The target is an endonuclease.

Target sequence: MMSDNPIGADNQQESLSPEWVVGFVDGEGCFFVGVNRQPTMKVGWQVLPEFRVVQHQRDVALLEQLREFFGCGQITVNHGDRKELRIRGLKELSERVVPFFKANPLRTVKRSSFDCFAEVIRIMQRGDHLTSEGLTRIRELAGRMNRGSQNPQRPYAGSPT

Starting minibinder: MSRKEILEALIEFTEKVGFAAIDIDNGLKENGEITEEQYKEFKKELDKIKAAALKILEMFEAL

Predicted complex (target, then binder):
């Protein structure tokens, strides 16, 4: 039996299944909404949404497969010998991450965190994160992500700010 | 470029500045090899840059 495809073509077919991605993210994925107050400014709240997966650097190939699966994101050092895939900002999250998990729901407590995350993204798509009312709703949703997160005693957070 | 497109660009710009400032702050804490006093000076300037970017967006929204 002779191979008729180049190695590169076979790599294009080596993709994760949606079901595997859901199970993996239930265990290892992180939905994060940073909300930073800037008290010297009238509109001084900034909302910085992010999806992250952190793995030991020996498993960087899995992070690359996840990047290919979502079609976006950057792989960089998290800290020490750990690497992360990070998908940041309204455009990529609203176009790639949120639609996938709406169609393929998470199964652990992380689903409730995702639901809050997705609502934050929806508010941002409308531009309402630039309003006082929208910021108040986003802060409430971010607070619920911490209380209803996968681990309520250890809030799910990307990095200290 | 339409008004909507300018707003979208400003939102993306402020996101990039915000994330970059967070990454730089974390890098300085972990690997900057600087004194606590030096770190505080970097953080002060990073906070100014973040505020300036958001101010530009606020100015456009007020038009």
């Amino acid at each position: 039996m002779m191979s008729d495809n180049p190695i590169g073509a076979d790599n294009q077919q080596e993709s994760l299944s949606p079901e595997w991605v859901v199970g993996f993210v239930d265990g290892e994925g992180c939905f994060f909404v940073g909300v930073n107050r800037q008290p010297t400014m009238k509109v001084g709240w900034q909302v910085l949404p992010e999806f992250r997966v952190v793995q030991h650097q020996r498993d960087v190939a899995l992070l690359e497969q996840l990047r290919e699966f979502f079609g976006c994101g950057q792989i960089t050092v998290n800290h020490g010998d750990r690497k992360e895939l990070r998908i940041r900002g309204l455009k990529e999250l609203s176009e790639r991450v949120v639609p996938f998990f709406k169609a393929n729901p998470l199964r652990t407590v992380k689903r409730s965190s995702f639901d809050c995350f997705a609502e934050v993204i929806r508010i941002m798509q409308r531009g309402d994160h630039l309003t006082s009312e929208g910021l108040t709703r986003i802060r409430e949703l971010a607070g619920r992500m911490n209380r209803g997160s996968q681990n309520p005693q250890r809030p799910y957070a990307g990095s200290p700010t | 470029m339409s008004r909507k497109e300018i707003l979208e660009a400003l939102i993306e710009f402020t996101e990039k500045v915000g994330f970059a400032a967070i990454d730089i702050d974390n890098g300085l804490k972990e690997n900057g090899e600087i004194t606590e006093e030096q770190y505080k000076e970097f953080k002060k300037e990073l906070d100014k840059i973040k505020a300036a970017a958001l101010k530009i967006l606020e100015m456009f929204e007020a038009l």

All structures and binding effects described here were predicted by computation, and none was measured in the laboratory.

The first variant combined I11A, T14R, D23G and E30R in the binder's first helix and was predicted to be severely damaging. It could not be placed on the target with confidence. T14 had made a backbone hydrogen bond with target Q46, and D23 had formed salt bridges with target R86 and R88, whereas I11 and E30 made little or no contact. Losing the carboxylate opposite those arginines was a plausible cause, although the mutations could not be separated.

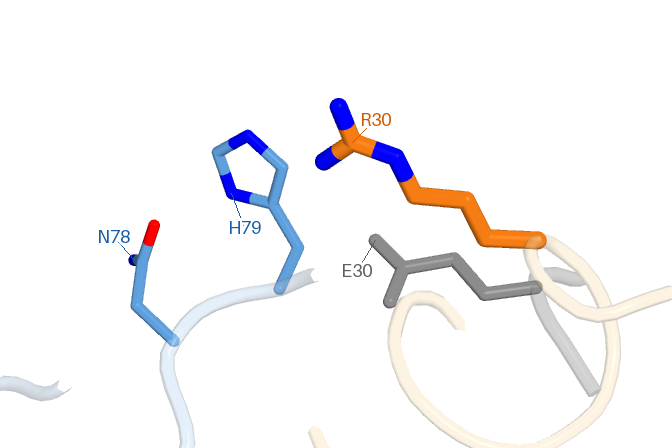
E30R near target N78 and H79, overlaid on the earlier pose, with the old side chain gray, the new one orange and target residues blue. Throughout, dashed lines are the polar contacts of just the one model drawn; the discussion ignores those that don't recur across predictions.

E15M with F19K, in the same helix, came out far behind the starting template in the prediction. E15 had lain against target L48 and G89 and hydrogen-bonded to the backbone of L90, while F19 rested on L48, E50 and R88. No reliable pose remained. Methionine cannot match a carboxylate's hydrogen bonding, and lysine would put a positive charge beside R88, so either could have been responsible.

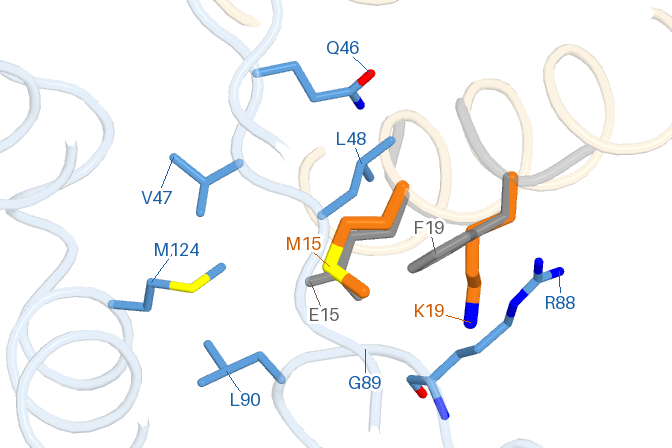
E15M and F19K overlaid on the earlier pose, with target L48, R88, G89 and L90.

Pairing E15V with I22V was also predicted to be very harmful, and left the binding mode uncertain. I22, further along the first helix, had only grazed target N36 and L48. Suspicion fell more on position 15, where a short, nonpolar valine could not replace glutamate's hydrogen bond to the target backbone.

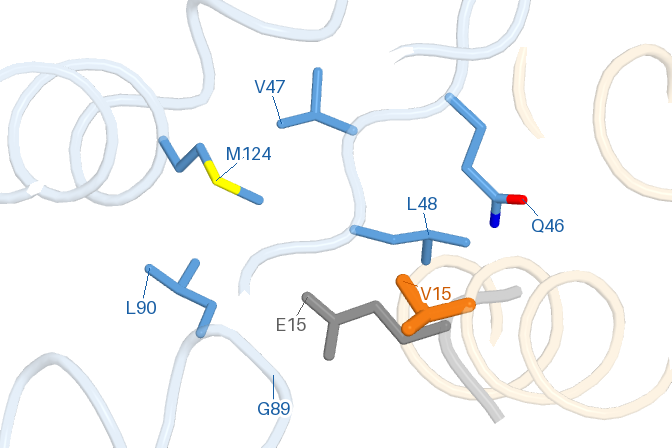
E15V overlaid on the earlier pose, with target L48, G89 and L90.

L54A, in the second helix, was predicted to be harmless but no improvement, and was not kept. Leucine had packed against target Q38, M41 and Q46, while alanine just brushed T40 in a shifted pose. Binder E58 lost its hold on target M41 and K42, but binder I22 settled against N36, L48 and Y156, perhaps in compensation.

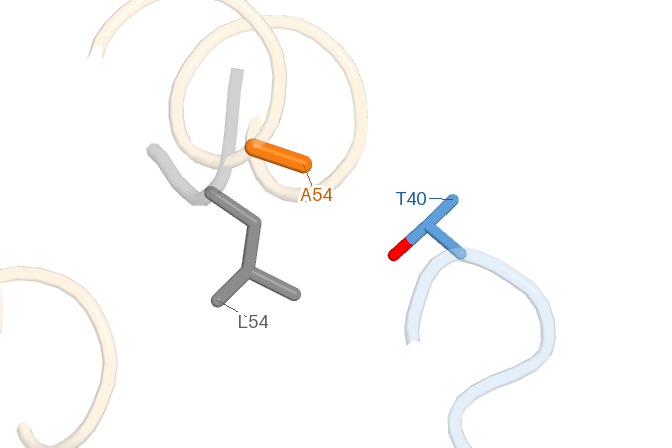
L54A beside target T40, with the old binder overlaid on the new pose.

The prediction put E30F in the first helix, together with L57R in the second, behind the template. Both were peripheral: position 30 traded a glancing contact with target H79 for one with P155, and R57 only just reached target L130. Elsewhere, binder E15, F19 and E58 lost their packing on L48, E50 and M41, respectively, so the cost may have been indirect.

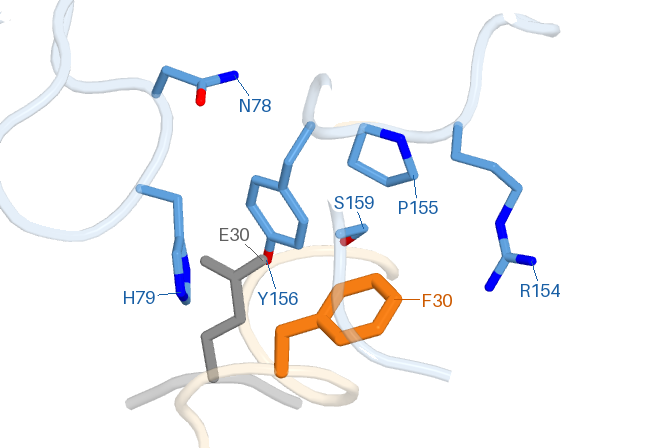
E30F with target H79, P155 and neighboring residues.

A variant carrying E15V and N26R was predicted to be highly damaging and gave no dependable pose. N26, in the first helix, had made no lasting contact with the target. Its replacement could not be cleared of blame, but the recurring feature was the loss of E15 and its bond to target L90.

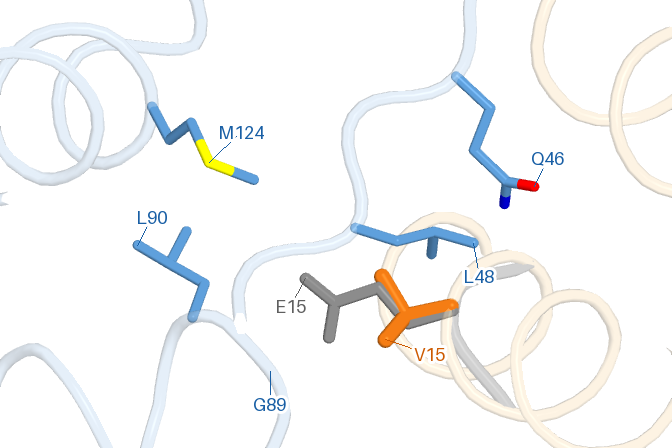
E15V overlaid on the earlier pose, among target Q46, L48, G89, L90 and M124.

S2T in the N-terminal loop and A9K in the first helix were together predicted to be helpful, and this variant became the template. Neither position engaged the target steadily before or after, so the contacts did not explain the gain.

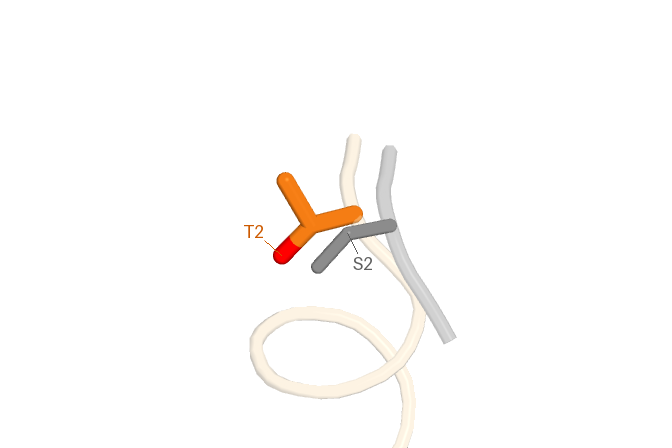
S2T, with no target residue close enough to be drawn.

G18A in the first helix, with K40Q, E58N and A62D in the second, came out ahead in the prediction, and all were carried forward. Where glycine had scarcely met target Q46 and L48, alanine packed on L48; it is also a better helix former. E58 had contacted target M41 and the backbone of K42, whereas N58 hydrogen-bonded to the backbone of T40 and lay against K42. D62 made a salt bridge with that lysine where alanine had offered nothing. Binder position 40 stayed out of the interface.

Around these changes, binder L54 exchanged target Q46 for T40, E15 lost its packing on L48, and F19 lost E50. Closer packing at 18 and better polar pairing with the target's T40–K42 loop were both reasonable explanations, but no mutation could be credited alone.

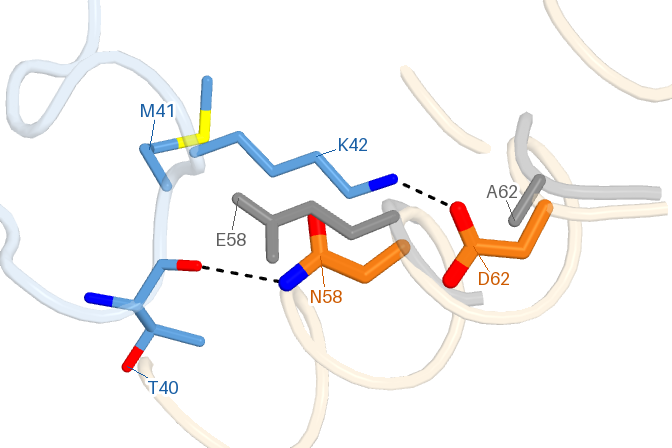
E58N and A62D with target T40, M41 and K42.

On its own, K55L was predicted to be strongly harmful, with no credible pose. This second-helix lysine had made only marginal contact with target T40, too little to explain so large an effect. A charged side chain may simply have suited this edge of the interface better than a hydrophobic one.

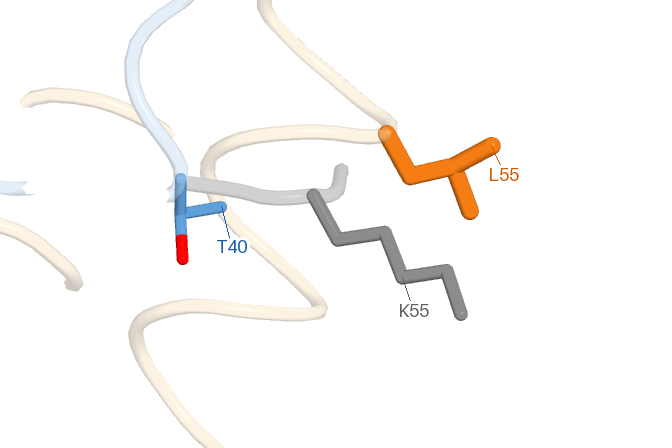
K55L overlaid on the earlier pose, beside target T40.

M59K and E61L, near the end of the second helix, were predicted to be advantageous and entered the template. Position 59 stayed clear of the target. E61 had been at the fringe of target K42 and L130, while L61 packed properly against L130. Leucine is a natural partner for that nonpolar side chain, which suggested a source for the gain, though M59K may have contributed.

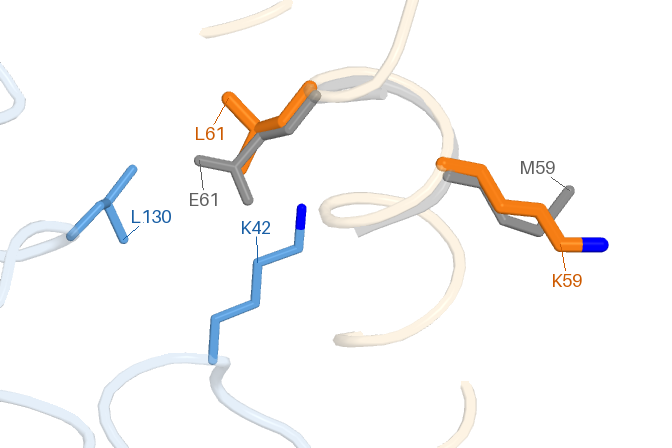
E61L and M59K, with target K42 and L130.

E30L with A51K was predicted to be tolerated, without benefit, and the template stood. Position 30 made no stable contact with either side chain. In the second helix, A51 had packed on target T40 and lysine only skimmed it, suggesting that this contact was dispensable.

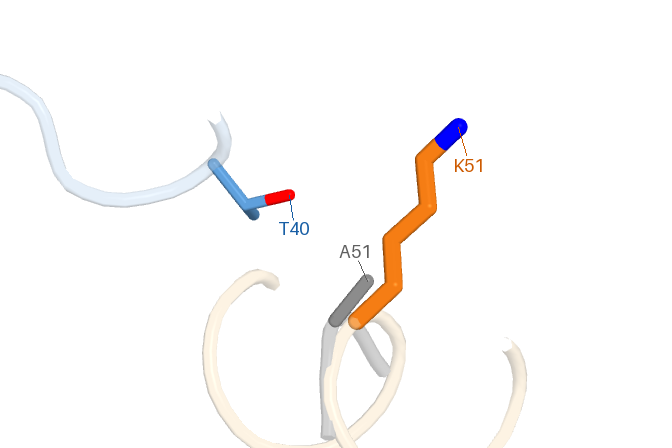
A51K beside target T40.

The first-helix pair K9A and I22A came out level in the prediction and was not adopted. Position 9 remained away from the target. Alanine at 22 exchanged isoleucine's faint contacts with target N36 and L48 for packing on A157, and binder F19 gained contact with E50 and G89. A large side chain therefore seemed unnecessary at 22.

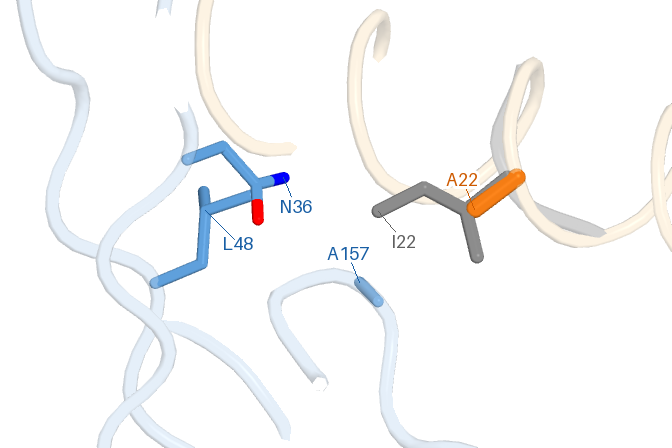
I22A with target N36, L48 and A157.

Combining E30L with L54P was predicted to be harmless, and again the template was retained. Position 30 still had no partner. Proline kept leucine's packing on target T40 and M41 but lost Q38. Binder A51 gained a backbone hydrogen bond to T40, K55 packed on T40 and I11 on H129, while L61 left L130. Proline usually disrupts a helix, so the new contacts may have offset a structural cost.

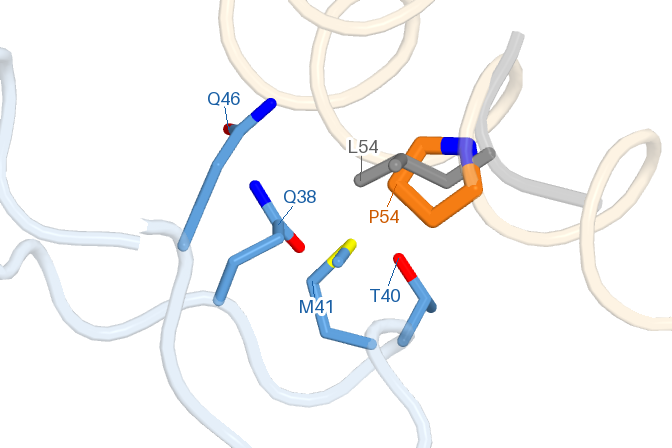
L54P with target Q38, T40, M41 and Q46.

F19W and D23W, a turn apart in the first helix, fell far behind in the prediction, and no convincing complex formed. F19 had fitted against target L48 and R88, with D23 pairing with R86 and R88. Tryptophans here would remove the complementary charge and could crowd the target's strands.

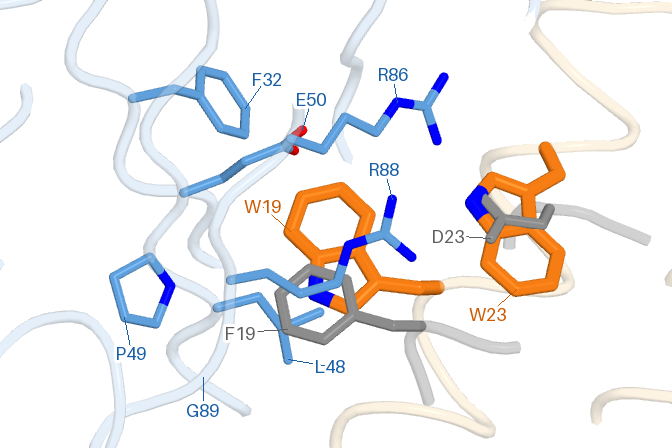
F19W and D23W with target L48, E50, R86 and R88.

A18T with A62's return through D62A was predicted to be severely harmful. The pose shifted, and neither new residue held a contact: position 18 lost target L48 and position 62 lost its salt bridge to K42. Branched threonine may have been too bulky for a spot that had accepted glycine and alanine. Earlier templates had managed with A62, which pointed toward A18T without proving it.

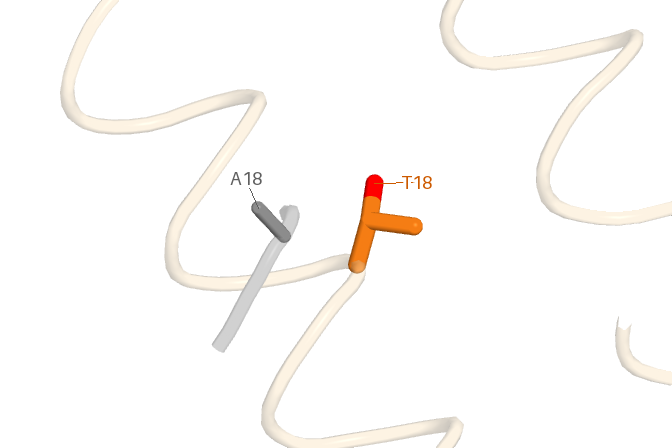
A18T with the old binder overlaid on the new pose and no target residue close enough to be drawn.

L54A, now made on the updated template, was predicted to be helpful and was kept. Alanine maintained leucine's packing on target Q38, T40 and M41, and binder T14 gained a further hydrogen bond to Q46. The smaller side chain may have let the helices seat more comfortably. Since the same mutation had been neutral in the starting design, its value evidently depended on the rest of the binder.

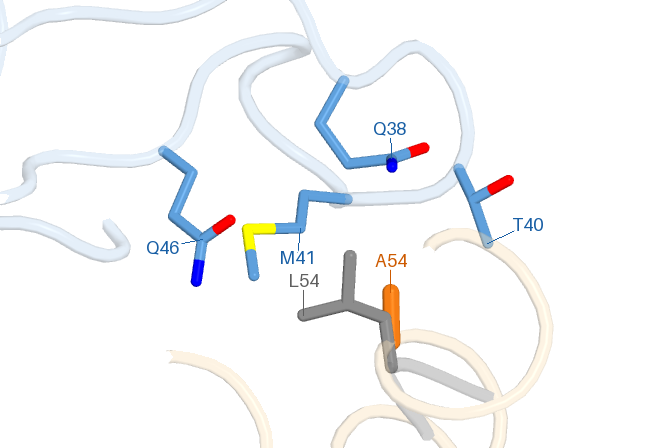
L54A with target Q38, T40, M41 and Q46.

For F13L in the first helix and E41K in the second, the prediction was essentially unchanged, and neither was retained. Both binder positions stayed off the interface. T14 gained packing on target M41 while E15 lost it on L48, an apparently even exchange.

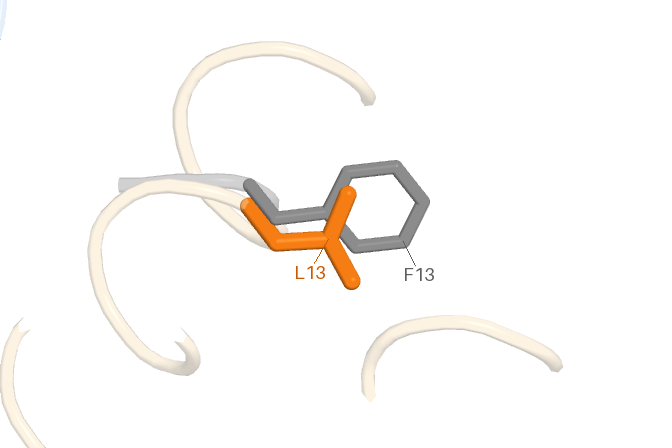
F13L, with no target residue close enough to be drawn.

F19L alone was predicted to be harmful. Leucine still reached target L48 and R88, but binder E15 and A18 both lost L48, and T14 lost its added hydrogen bond to Q46. A new contact between binder I11 and target L130 did not make up for this. The flat phenyl ring, well suited to lying against leucine and arginine, probably helped position the whole first helix.

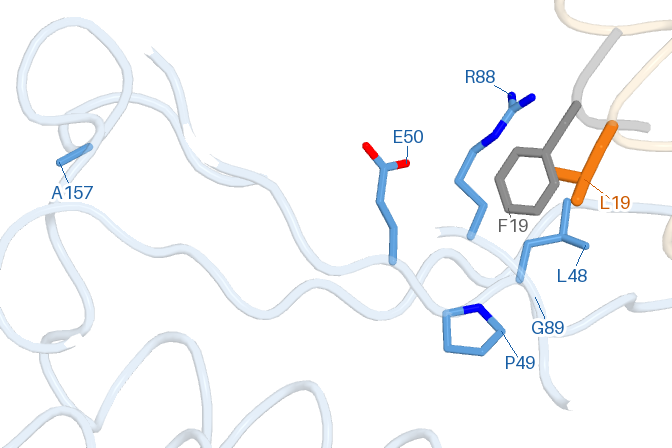
F19L with target L48, E50, R88 and G89.

T14H, E15N and F19S in the first helix, with A54Q in the second, were predicted to be very damaging, leaving no trustworthy pose. They replaced the binder residues that hydrogen-bonded to target Q46 and L90, the ring against L48 and R88, and the small side chain against Q38, T40 and M41. With so much altered at once, blame could not be assigned.

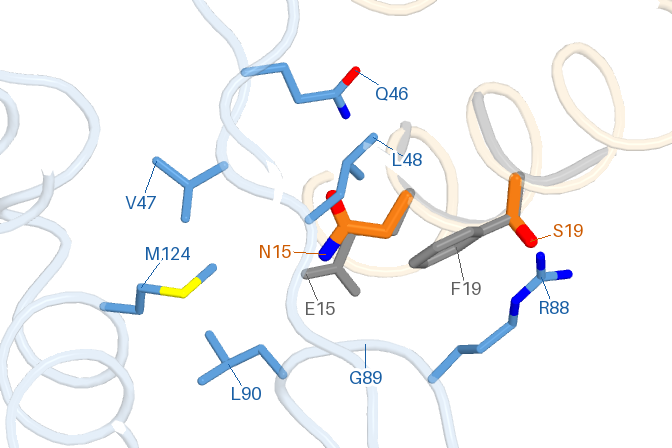
E15N and F19S overlaid on the earlier pose, with target Q46, L48, R88, G89 and L90.

The best design was thus the template carrying S2T, A9K, G18A, K40Q, L54A, E58N, M59K, E61L and A62D. It came out far ahead of the start in the prediction, with a confidently modelled interface.

Final sequence: MTRKEILEKLIEFTEKVAFAAIDIDNGLKENGEITEEQYQEFKKELDKIKAAAAKILNKFLDL

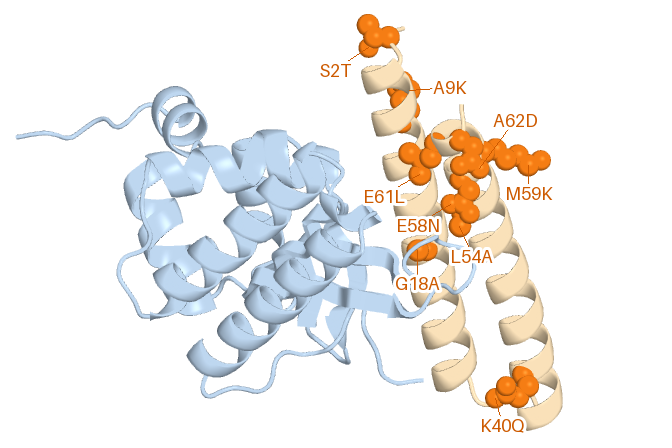
The final complex, with the target pale blue, the binder pale orange and side chains that differ from the start as orange spheres.

Overall, the predictions favored a first helix laid across the target's strands, with T14 hydrogen-bonding to Q46, glutamate at 15 reaching the backbone of L90, a small residue at 18 against L48, phenylalanine at 19 against L48 and R88, and aspartate at 23 facing R86 and R88. Of these, only F19 was tested by a lone mutation. On the second helix they favored alanine at 54, lysine at 55 and asparagine at 58 along the target's Q38–K42 loop, with leucine at 61 against L130 and probably an acid at 62 near K42.

The changes to avoid, by the same predictions, were replacing E15, F19 or D23, enlarging position 18 beyond alanine, and putting leucine at 55. Binder positions 13, 22, 41 and 51 appeared more forgiving, at least for the side chains tried.